Q: How does a small helical binder grip a site where methionine-rich strands offer a greasy surface, while the neighbouring loops present charged arginines and exposed backbone? The target is a bacterial DUF3224 domain-containing protein, and the minibinder has 74 residues.

Target sequence: MPFVTGEFEVAMKPESMSDVAAASGIGRMSLDKHYRGPLQAEGKGEMLAYMDRALGSGVYVAIERVTGALDGRSGSFLLHHTGVMTRGSPGLTVAVAPDSGSEQLAGLSGSLHIRIEGGKHYYDFEYAL

Starting binder: SKSAVLSIFFDLIILQGEVEAKKYGLSDQEMVDNVLKFLLNFAKNGKKNYGDEAGELFLEMIPYAMKKLKKRQQ

Predicted structure:
């Protein structure tokens, strides 16, 4: 399976919750990412999250549309994220949503790992076409 | 992967701190102090529950989170 590494920048902005969920304690954030390297793309998405700051436990889910090129193949796809924290112990899954690839990325599957080193965000993307 | 989840949860602590500051009319400095307190508490809990490597990872990431918070106050 192809395996590629690169950098990205990410901005998160708080957004209003729907009226139905306004008192739920869930927060909503927009995601705006810029991927560089073998993945040359922009990511646009949404995150829903909850955290108990005192316990250090929580969850977030996110979906982002990534649009650009992967190893020179142009198109778009969706990544879905689930992050959990259990009293300070983190877990994360980031994967290509089923059948979400378009154009030259049709049939794309894969998983993505994120590393943060020196305040910079790096991705490790293992994928198949 | 641990640092990526921590970064997101640090961002959530920042956002919660900003919401709390609006709700209770806290000054910018009071909000910054509260956010730092929760981030340091995560580092202490990480060390206590999961060892020195977890605590050091948390502590290493705190300066970047605080820089992001201060930038957002602009």
């Amino acid at each position: 399976m192809p395996f590629v590494t690169g950098e990205f920048e990410v901005a998160m902005k708080p957004e209003s919750m729907s009226d139905v969920a306004a008192a739920s304690g869930i927060g909503r954030m927009s995601l705006d990412k810029h991927y560089r390297g073998p993945l040359q793309a922009e990511g646009k998405g949404e995150m829903l999250a909850y955290m108990d700051r005192a316990l250090g436990s929580g969850v977030y889910v996110a979906i982002e549309r990534v649009t650009g090129a992967l190893d020179g193949r142009s198109g778009s796809f969706l990544l879905h994220h689930t992050g959990v924290m259990t009293r300070g112990s983190p877990g994360l899954t980031v994967a290509v949503a089923p059948d979400s690839g378009s154009e030259q990325l049709a049939g794309l599957s894969g998983s993505l790992h994120i590393r943060i080193e020196g305040g910079k965000h790096y991705y490790d993307f293992e994928y198949a076409l | 992967s641990k640092s990526a989840v921590l970064s997101i949860f640090f961002d959530l602590i920042i956002l919660q701190g900003e919401v709390e500051a609006k709700k209770y009319g806290l000054s910018d400095q009071e909000m910054v102090d509260n956010v730092l307190k929760f981030l340091l508490n995560f580092a202490k809990n990480g060390k206590k529950n999961y060892g020195d490597e977890a605590g050091e990872l948390f502590l290493e990431m705190i300066p970047y989170a605080m820089k992001k918070l201060k930038k957002r106050q602009q």

A: It has to cover nonpolar surface while compensating any polar groups it takes away from water. All structures and outcomes here are computed predictions, with no experiment to confirm them. Each design is compared with the parent, meaning the best design so far.

Q: Binder Phe42, on helix 2, rests against target Met51 and Gly56. Does p.Phe42Asn bind more tightly or more loosely than the parent?

A: More loosely, by prediction. The design has no reliable placement on the target, so its contacts are unknown. A small amide probably replaces the ring's nonpolar surface poorly.

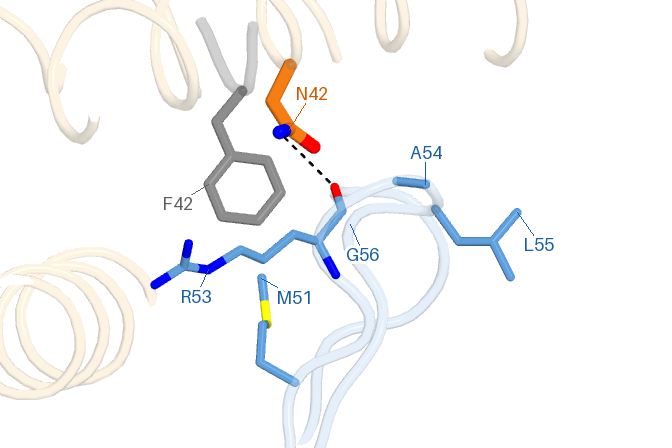
The p.Phe42Asn swap, with the old side chain gray, the new one orange, and target residues including Met51 and Gly56 blue. Each close-up shows one of several predicted models, with close polar atoms joined by dashes; the text counts only contacts that most of the models share.

Q: On helix 1, binder Val5 touches target Pro90 and Leu92. Is p.Val5Thr a weaker or stronger partner?

A: Apparently neither, as modelled, so the parent stays. Threonine keeps the Pro90 contact and loses Leu92. Its branched shape resembles valine's, which may explain the tolerance.

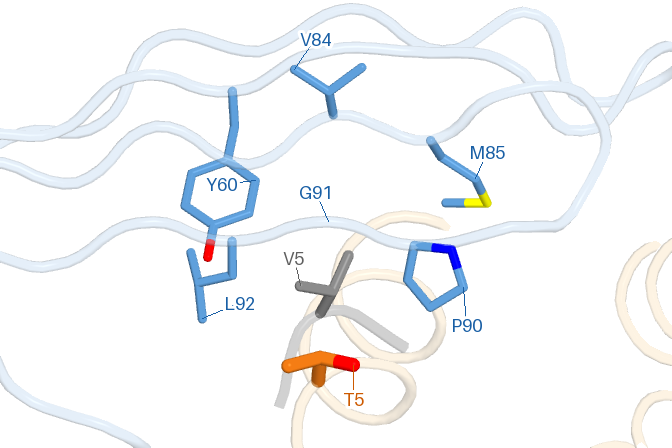
The p.Val5Thr swap near target Pro90, Gly91 and Leu92.

Q: Binder Asn45, on helix 2, only grazes target Ala54. Is p.Asn45Ala worth synthesizing for tighter binding?

A: Likely so: predicted binding improves, and this becomes the parent. Alanine meets target Arg87, and several contacts shift elsewhere, with binder Leu6 reaching target Pro90. Alanine favors helices more than asparagine does and may fit better beside the loop.

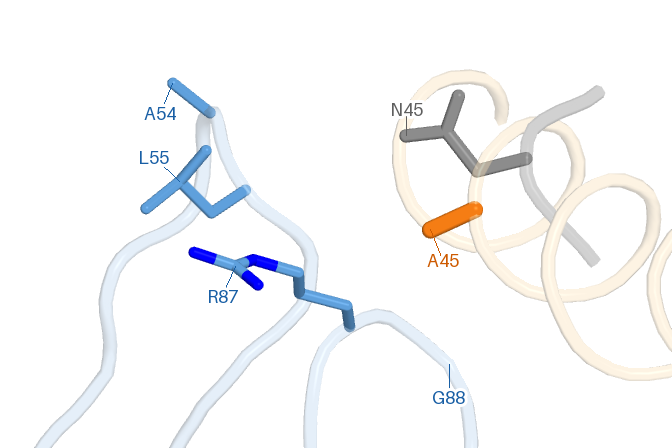
The p.Asn45Ala swap near target Ala54 and Arg87.

Q: On helix 1, binder Ala4 touches target Ile114, and binder Glu20 forms a salt bridge with target Arg53. Does p.Ala4Leu/p.Glu20Tyr give the target a stronger partner?

A: No, a far weaker one is predicted, with no dependable bound arrangement. Leucine may crowd the strand, and tyrosine removes a charge pair, but either swap could be responsible.

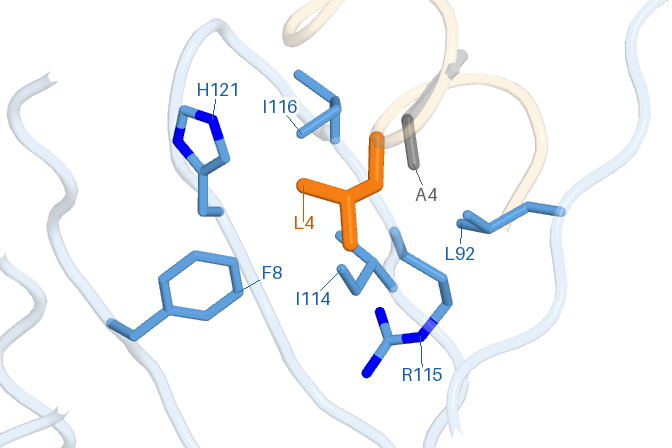
The p.Ala4Leu swap, laid onto the earlier design's pose, near target Leu92, Ile114 and Ile116.

Q: Binder Phe38, on helix 2, lies against target Arg53, and binder Phe58, on helix 3, against target Gly88. Is p.Phe38Gln/p.Phe58Tyr a stronger or weaker binder?

A: Weaker, by prediction. Glutamine still touches Arg53, and tyrosine adds a hydrogen bond to the Gly88 backbone, but binder Leu6 loses target Pro90 and binder Ala45 loses target Arg87. The new bond seems not to offset the other changes, though neither swap can be blamed alone.

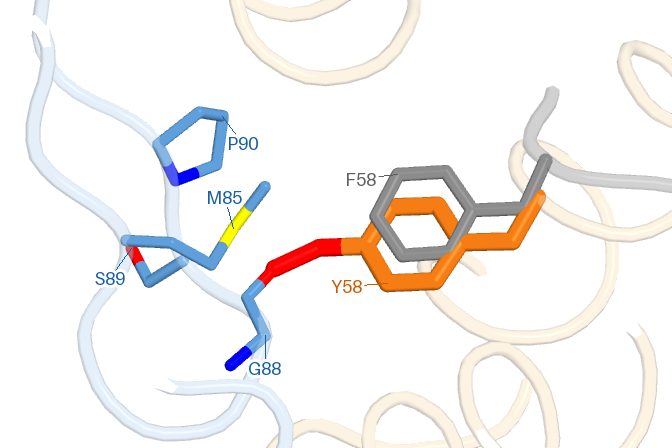
The p.Phe58Tyr swap near target Met85 and Gly88.

Q: Binder Asn41, on helix 2, just brushes target Arg53 and Ala54. Does p.Asn41Trp tighten or loosen binding?

A: It loosens predicted binding greatly, leaving no trustworthy picture of the complex. There may be too little room for tryptophan against this loop, since light contact need not mean an empty pocket.

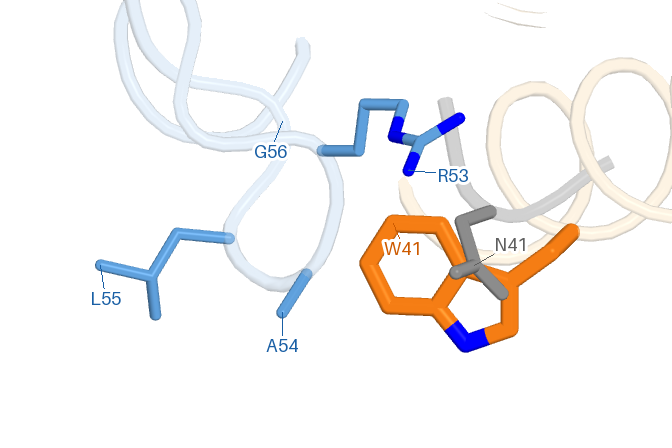
The p.Asn41Trp swap near target Arg53 and Ala54.

Q: Binder Phe9, on helix 1, nestles among target Met51, Gly58, Val59, Tyr60, Gly83, Val84 and Met85. Is p.Phe9Tyr a weaker or stronger partner?

A: Far weaker, it appears from the prediction, and its placement is uncertain. The target's glycines probably leave a hollow that fits phenylalanine closely, where an added hydroxyl would clash or be buried without a partner.

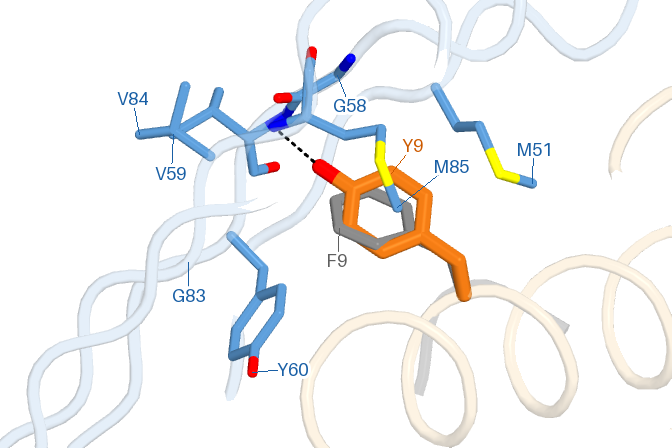
The p.Phe9Tyr swap near target Met51, Gly58, Tyr60, Gly83 and Met85.

Q: Binder Ala45 touches target Arg87. Is p.Ala45Gly worth making for a tighter grip?

A: No, it is expected to bind worse. Glycine hardly reaches Arg87, and binder Leu6 loses target Pro90. Alanine's methyl group probably supplies both contact and helix stability.

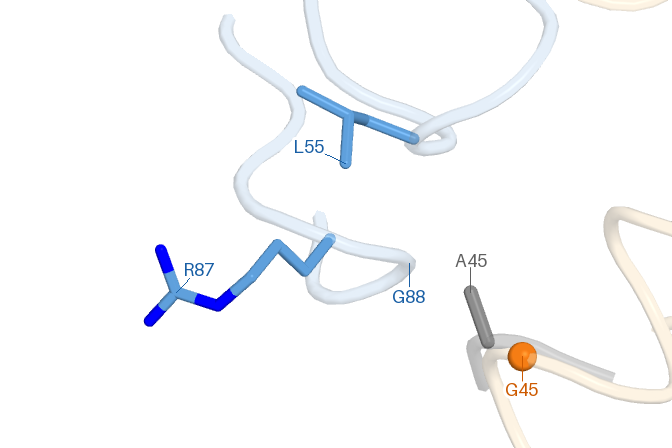
The p.Ala45Gly swap near target Leu55 and Arg87.

Q: Binder Val5 meets target Pro90 and Leu92, while binder Phe38 meets target Arg53. Does p.Val5Thr/p.Phe38Val make a stronger partner?

A: No, an equivalent one as computed, so neither swap is kept. Threonine touches target Pro90 and Gly91, hydrogen bonding to the latter's backbone. Valine still reaches Arg53, to which binder Gln16 gains a hydrogen bond. Binder position 38 apparently can do without a ring.

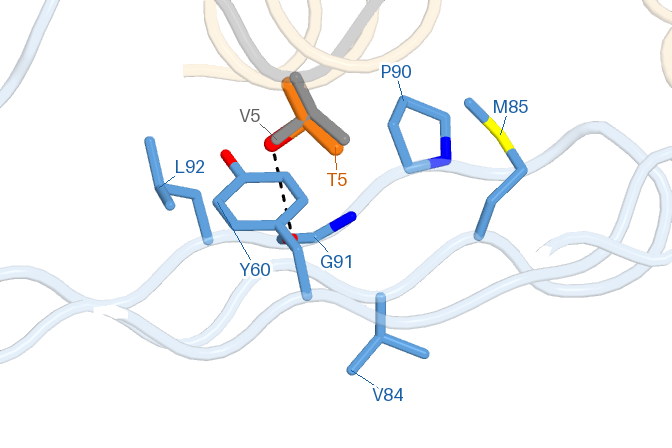
The p.Val5Thr swap beside target Pro90, Gly91 and Leu92.

Q: Binder Ser3, on helix 1, touches target Ile116 and hydrogen bonds to its backbone, and binder Val5 still meets target Pro90 and Leu92. Is p.Ser3Lys/p.Val5Thr stronger or weaker than the parent?

A: Stronger, by prediction, and both swaps carry forward. Lysine touches Ile116 without the hydrogen bond, and threonine keeps only Pro90. Since p.Val5Thr alone is neutral in the starting binder, lysine is the likelier contributor, but the contacts do not explain the gain.

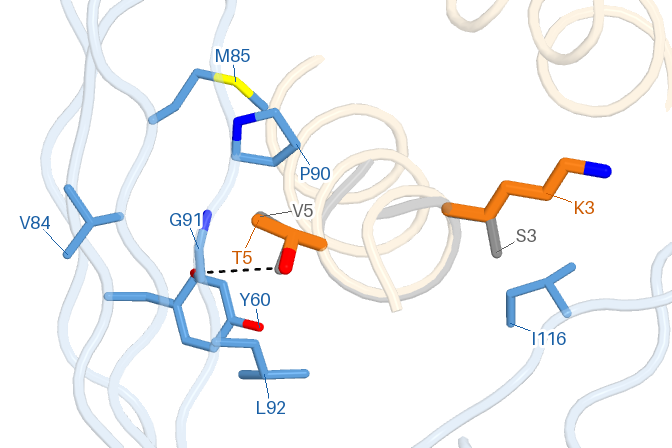
The p.Ser3Lys/p.Val5Thr swaps near target Pro90, Leu92 and Ile116.

Q: Binder Glu20 pairs with target Arg53. Binder Tyr50, on helix 2, hydrogen bonds to the backbone of target Thr86 and lies along target Gly88 and Ser89. Does p.Glu20His/p.Tyr50Val hold more tightly or more loosely?

A: Far more loosely, as modelled. Histidine makes no lasting contact, and valine touches only Ser89. Losing both the salt bridge and the hydrogen bond is a plausible cause, though their shares cannot be separated.

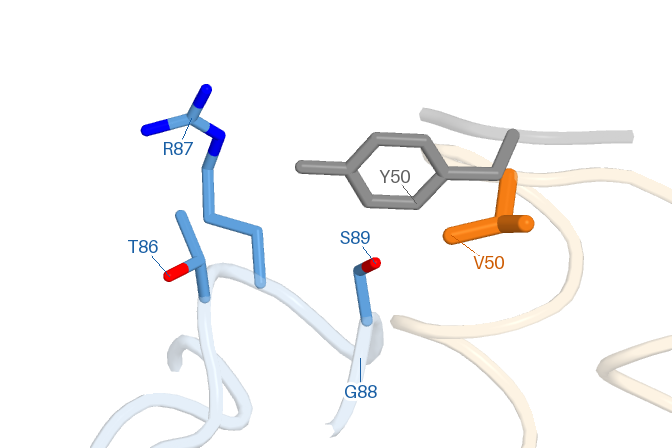
The p.Tyr50Val swap near target Thr86, Gly88 and Ser89.

Q: On helix 1, binder Leu12 now sits among target Met12, Met29, Ala49 and Met51. Binder Phe42 meets target Arg53, Gly56 and Met85. Is p.Leu12Val/p.Phe42Gln a weaker or stronger partner?

A: Much weaker, the prediction suggests, with no convincing bound position. Both swaps remove nonpolar surface. The result echoes p.Phe42Asn, but the shorter valine may also contribute.

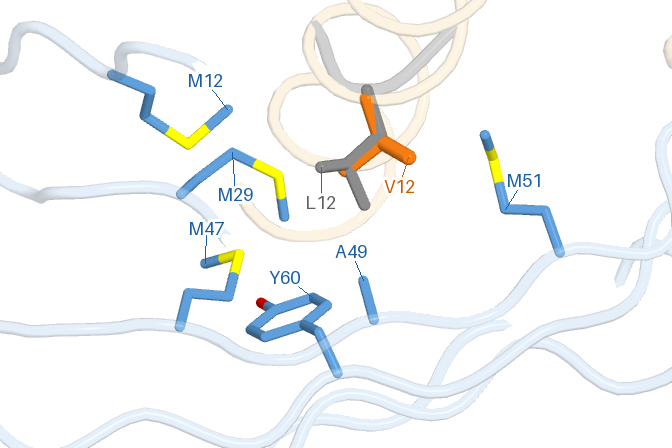
The p.Leu12Val swap, laid onto the earlier design's pose, near target Met12, Met29, Ala49 and Met51.

Q: Binder Phe58 now touches target Met85 and Gly88. Is p.Phe58His worth synthesizing?

A: Probably yes: it is predicted to bind better and becomes the parent. Histidine keeps both contacts and hydrogen bonds to the Gly88 backbone, while helix 1 trades some contacts. Tyrosine makes such a bond too, in a design predicted to be weaker, so either histidine's smaller ring fits better or p.Phe38Gln masks a benefit there.

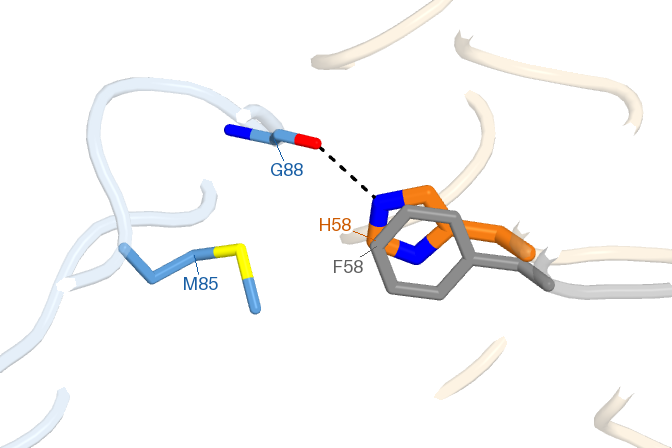
The p.Phe58His swap near target Met85 and Gly88.

Q: Binder Leu6, on helix 1, touches target Met85 and Pro90, while binder Tyr64, on helix 3, has no consistent contact. Does p.Leu6Ile/p.Tyr64Ile give the target a stronger partner?

A: Yes, a stronger one by prediction, and both swaps are kept. Binder Ile6 touches only Pro90, and binder Ile64 has no lasting contact either. Target Arg53, however, gains contacts with binder Gln16 and Phe42, and its backbone gains a hydrogen bond with binder Asn41. Other contacts disappear, so a subtle repositioning may be at work, with neither swap isolated as the cause.

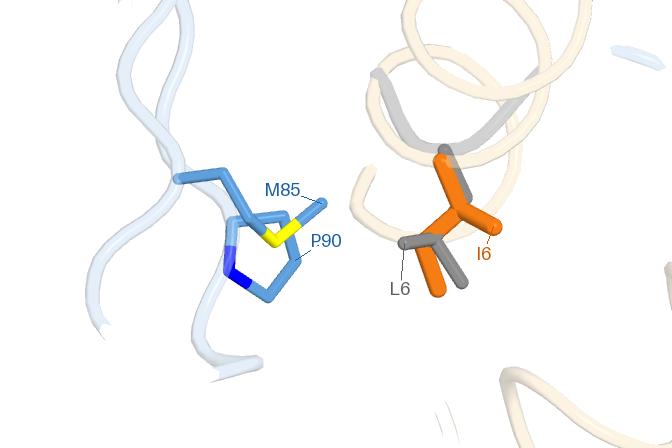
The p.Leu6Ile swap near target Met85 and Pro90.

Q: Binder Phe38 still leans on target Arg53. Is p.Phe38Lys a stronger or weaker binder?

A: Weaker, as computed. Lysine keeps the contact, and binder Ile13 and Gln16 gain interactions with that arginine, but bringing two positive charges together probably costs more than these return.

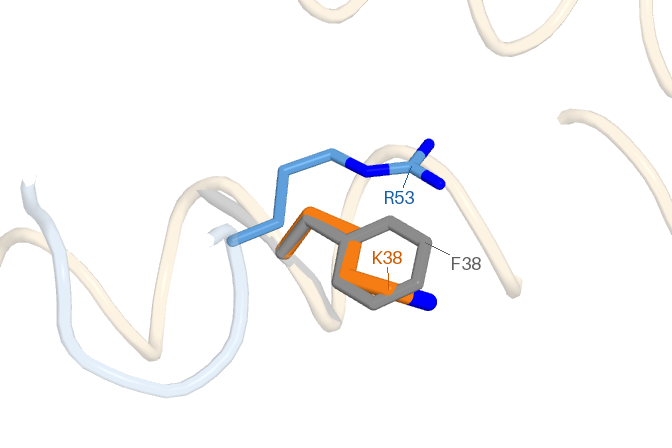
The p.Phe38Lys swap near target Arg53.

Q: Binder Glu20 bridges to target Arg53, and binder Ala45 touches target Arg87. Does p.Glu20Tyr/p.Ala45Ile bind more tightly or more loosely?

A: Far more loosely, by prediction. Tyrosine finds no stable contact, while isoleucine keeps Arg87 and adds target Leu55. The lost salt bridge is the likely cause, although isoleucine's bulk could also hurt.

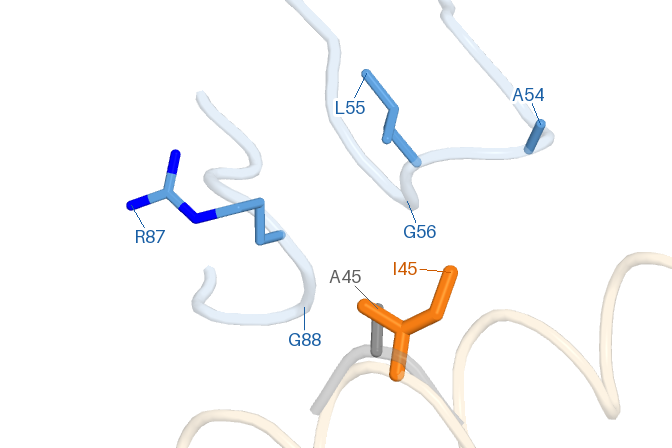
The p.Ala45Ile swap near target Leu55 and Arg87.

Q: Which design ranks highest overall?

A: The one carrying p.Ser3Lys/p.Val5Thr/p.Leu6Ile/p.Asn45Ala/p.Phe58His/p.Tyr64Ile. It is predicted to bind far better than the starting binder, with a confidently modelled interface.

Its sequence: SKKATISIFFDLIILQGEVEAKKYGLSDQEMVDNVLKFLLNFAKAGKKNYGDEAGELHLEMIPIAMKKLKKRQQ

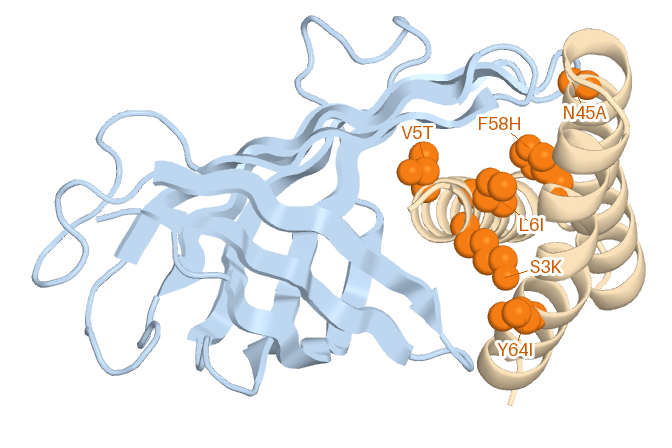
The whole final complex, with the target pale blue, the binder pale orange, and side chains that differ from the start as orange spheres.

Q: What does this target want from a binder?

A: The predictions favor a nonpolar centre, with binder Phe9 over the target's strand glycines, binder Leu12 among its methionines, and binder Phe42 alongside. Single swaps support both phenylalanines, while the case for leucine is less direct.

Around that centre, they favor binder Glu20 pairing with target Arg53, and binder Tyr50 and His58 hydrogen bonding to the backbone of target Thr86 and Gly88, respectively. Every design lacking that glutamate fares far worse, though each carries a second swap. Elsewhere on the binder, alanine suits position 45, position 38 accepts phenylalanine or valine, and position 5 takes valine or threonine.

The binder features they disfavor are an added hydroxyl at position 9, a positive charge at 38, tryptophan's bulk at 41, a polar amide at 42 and glycine at 45.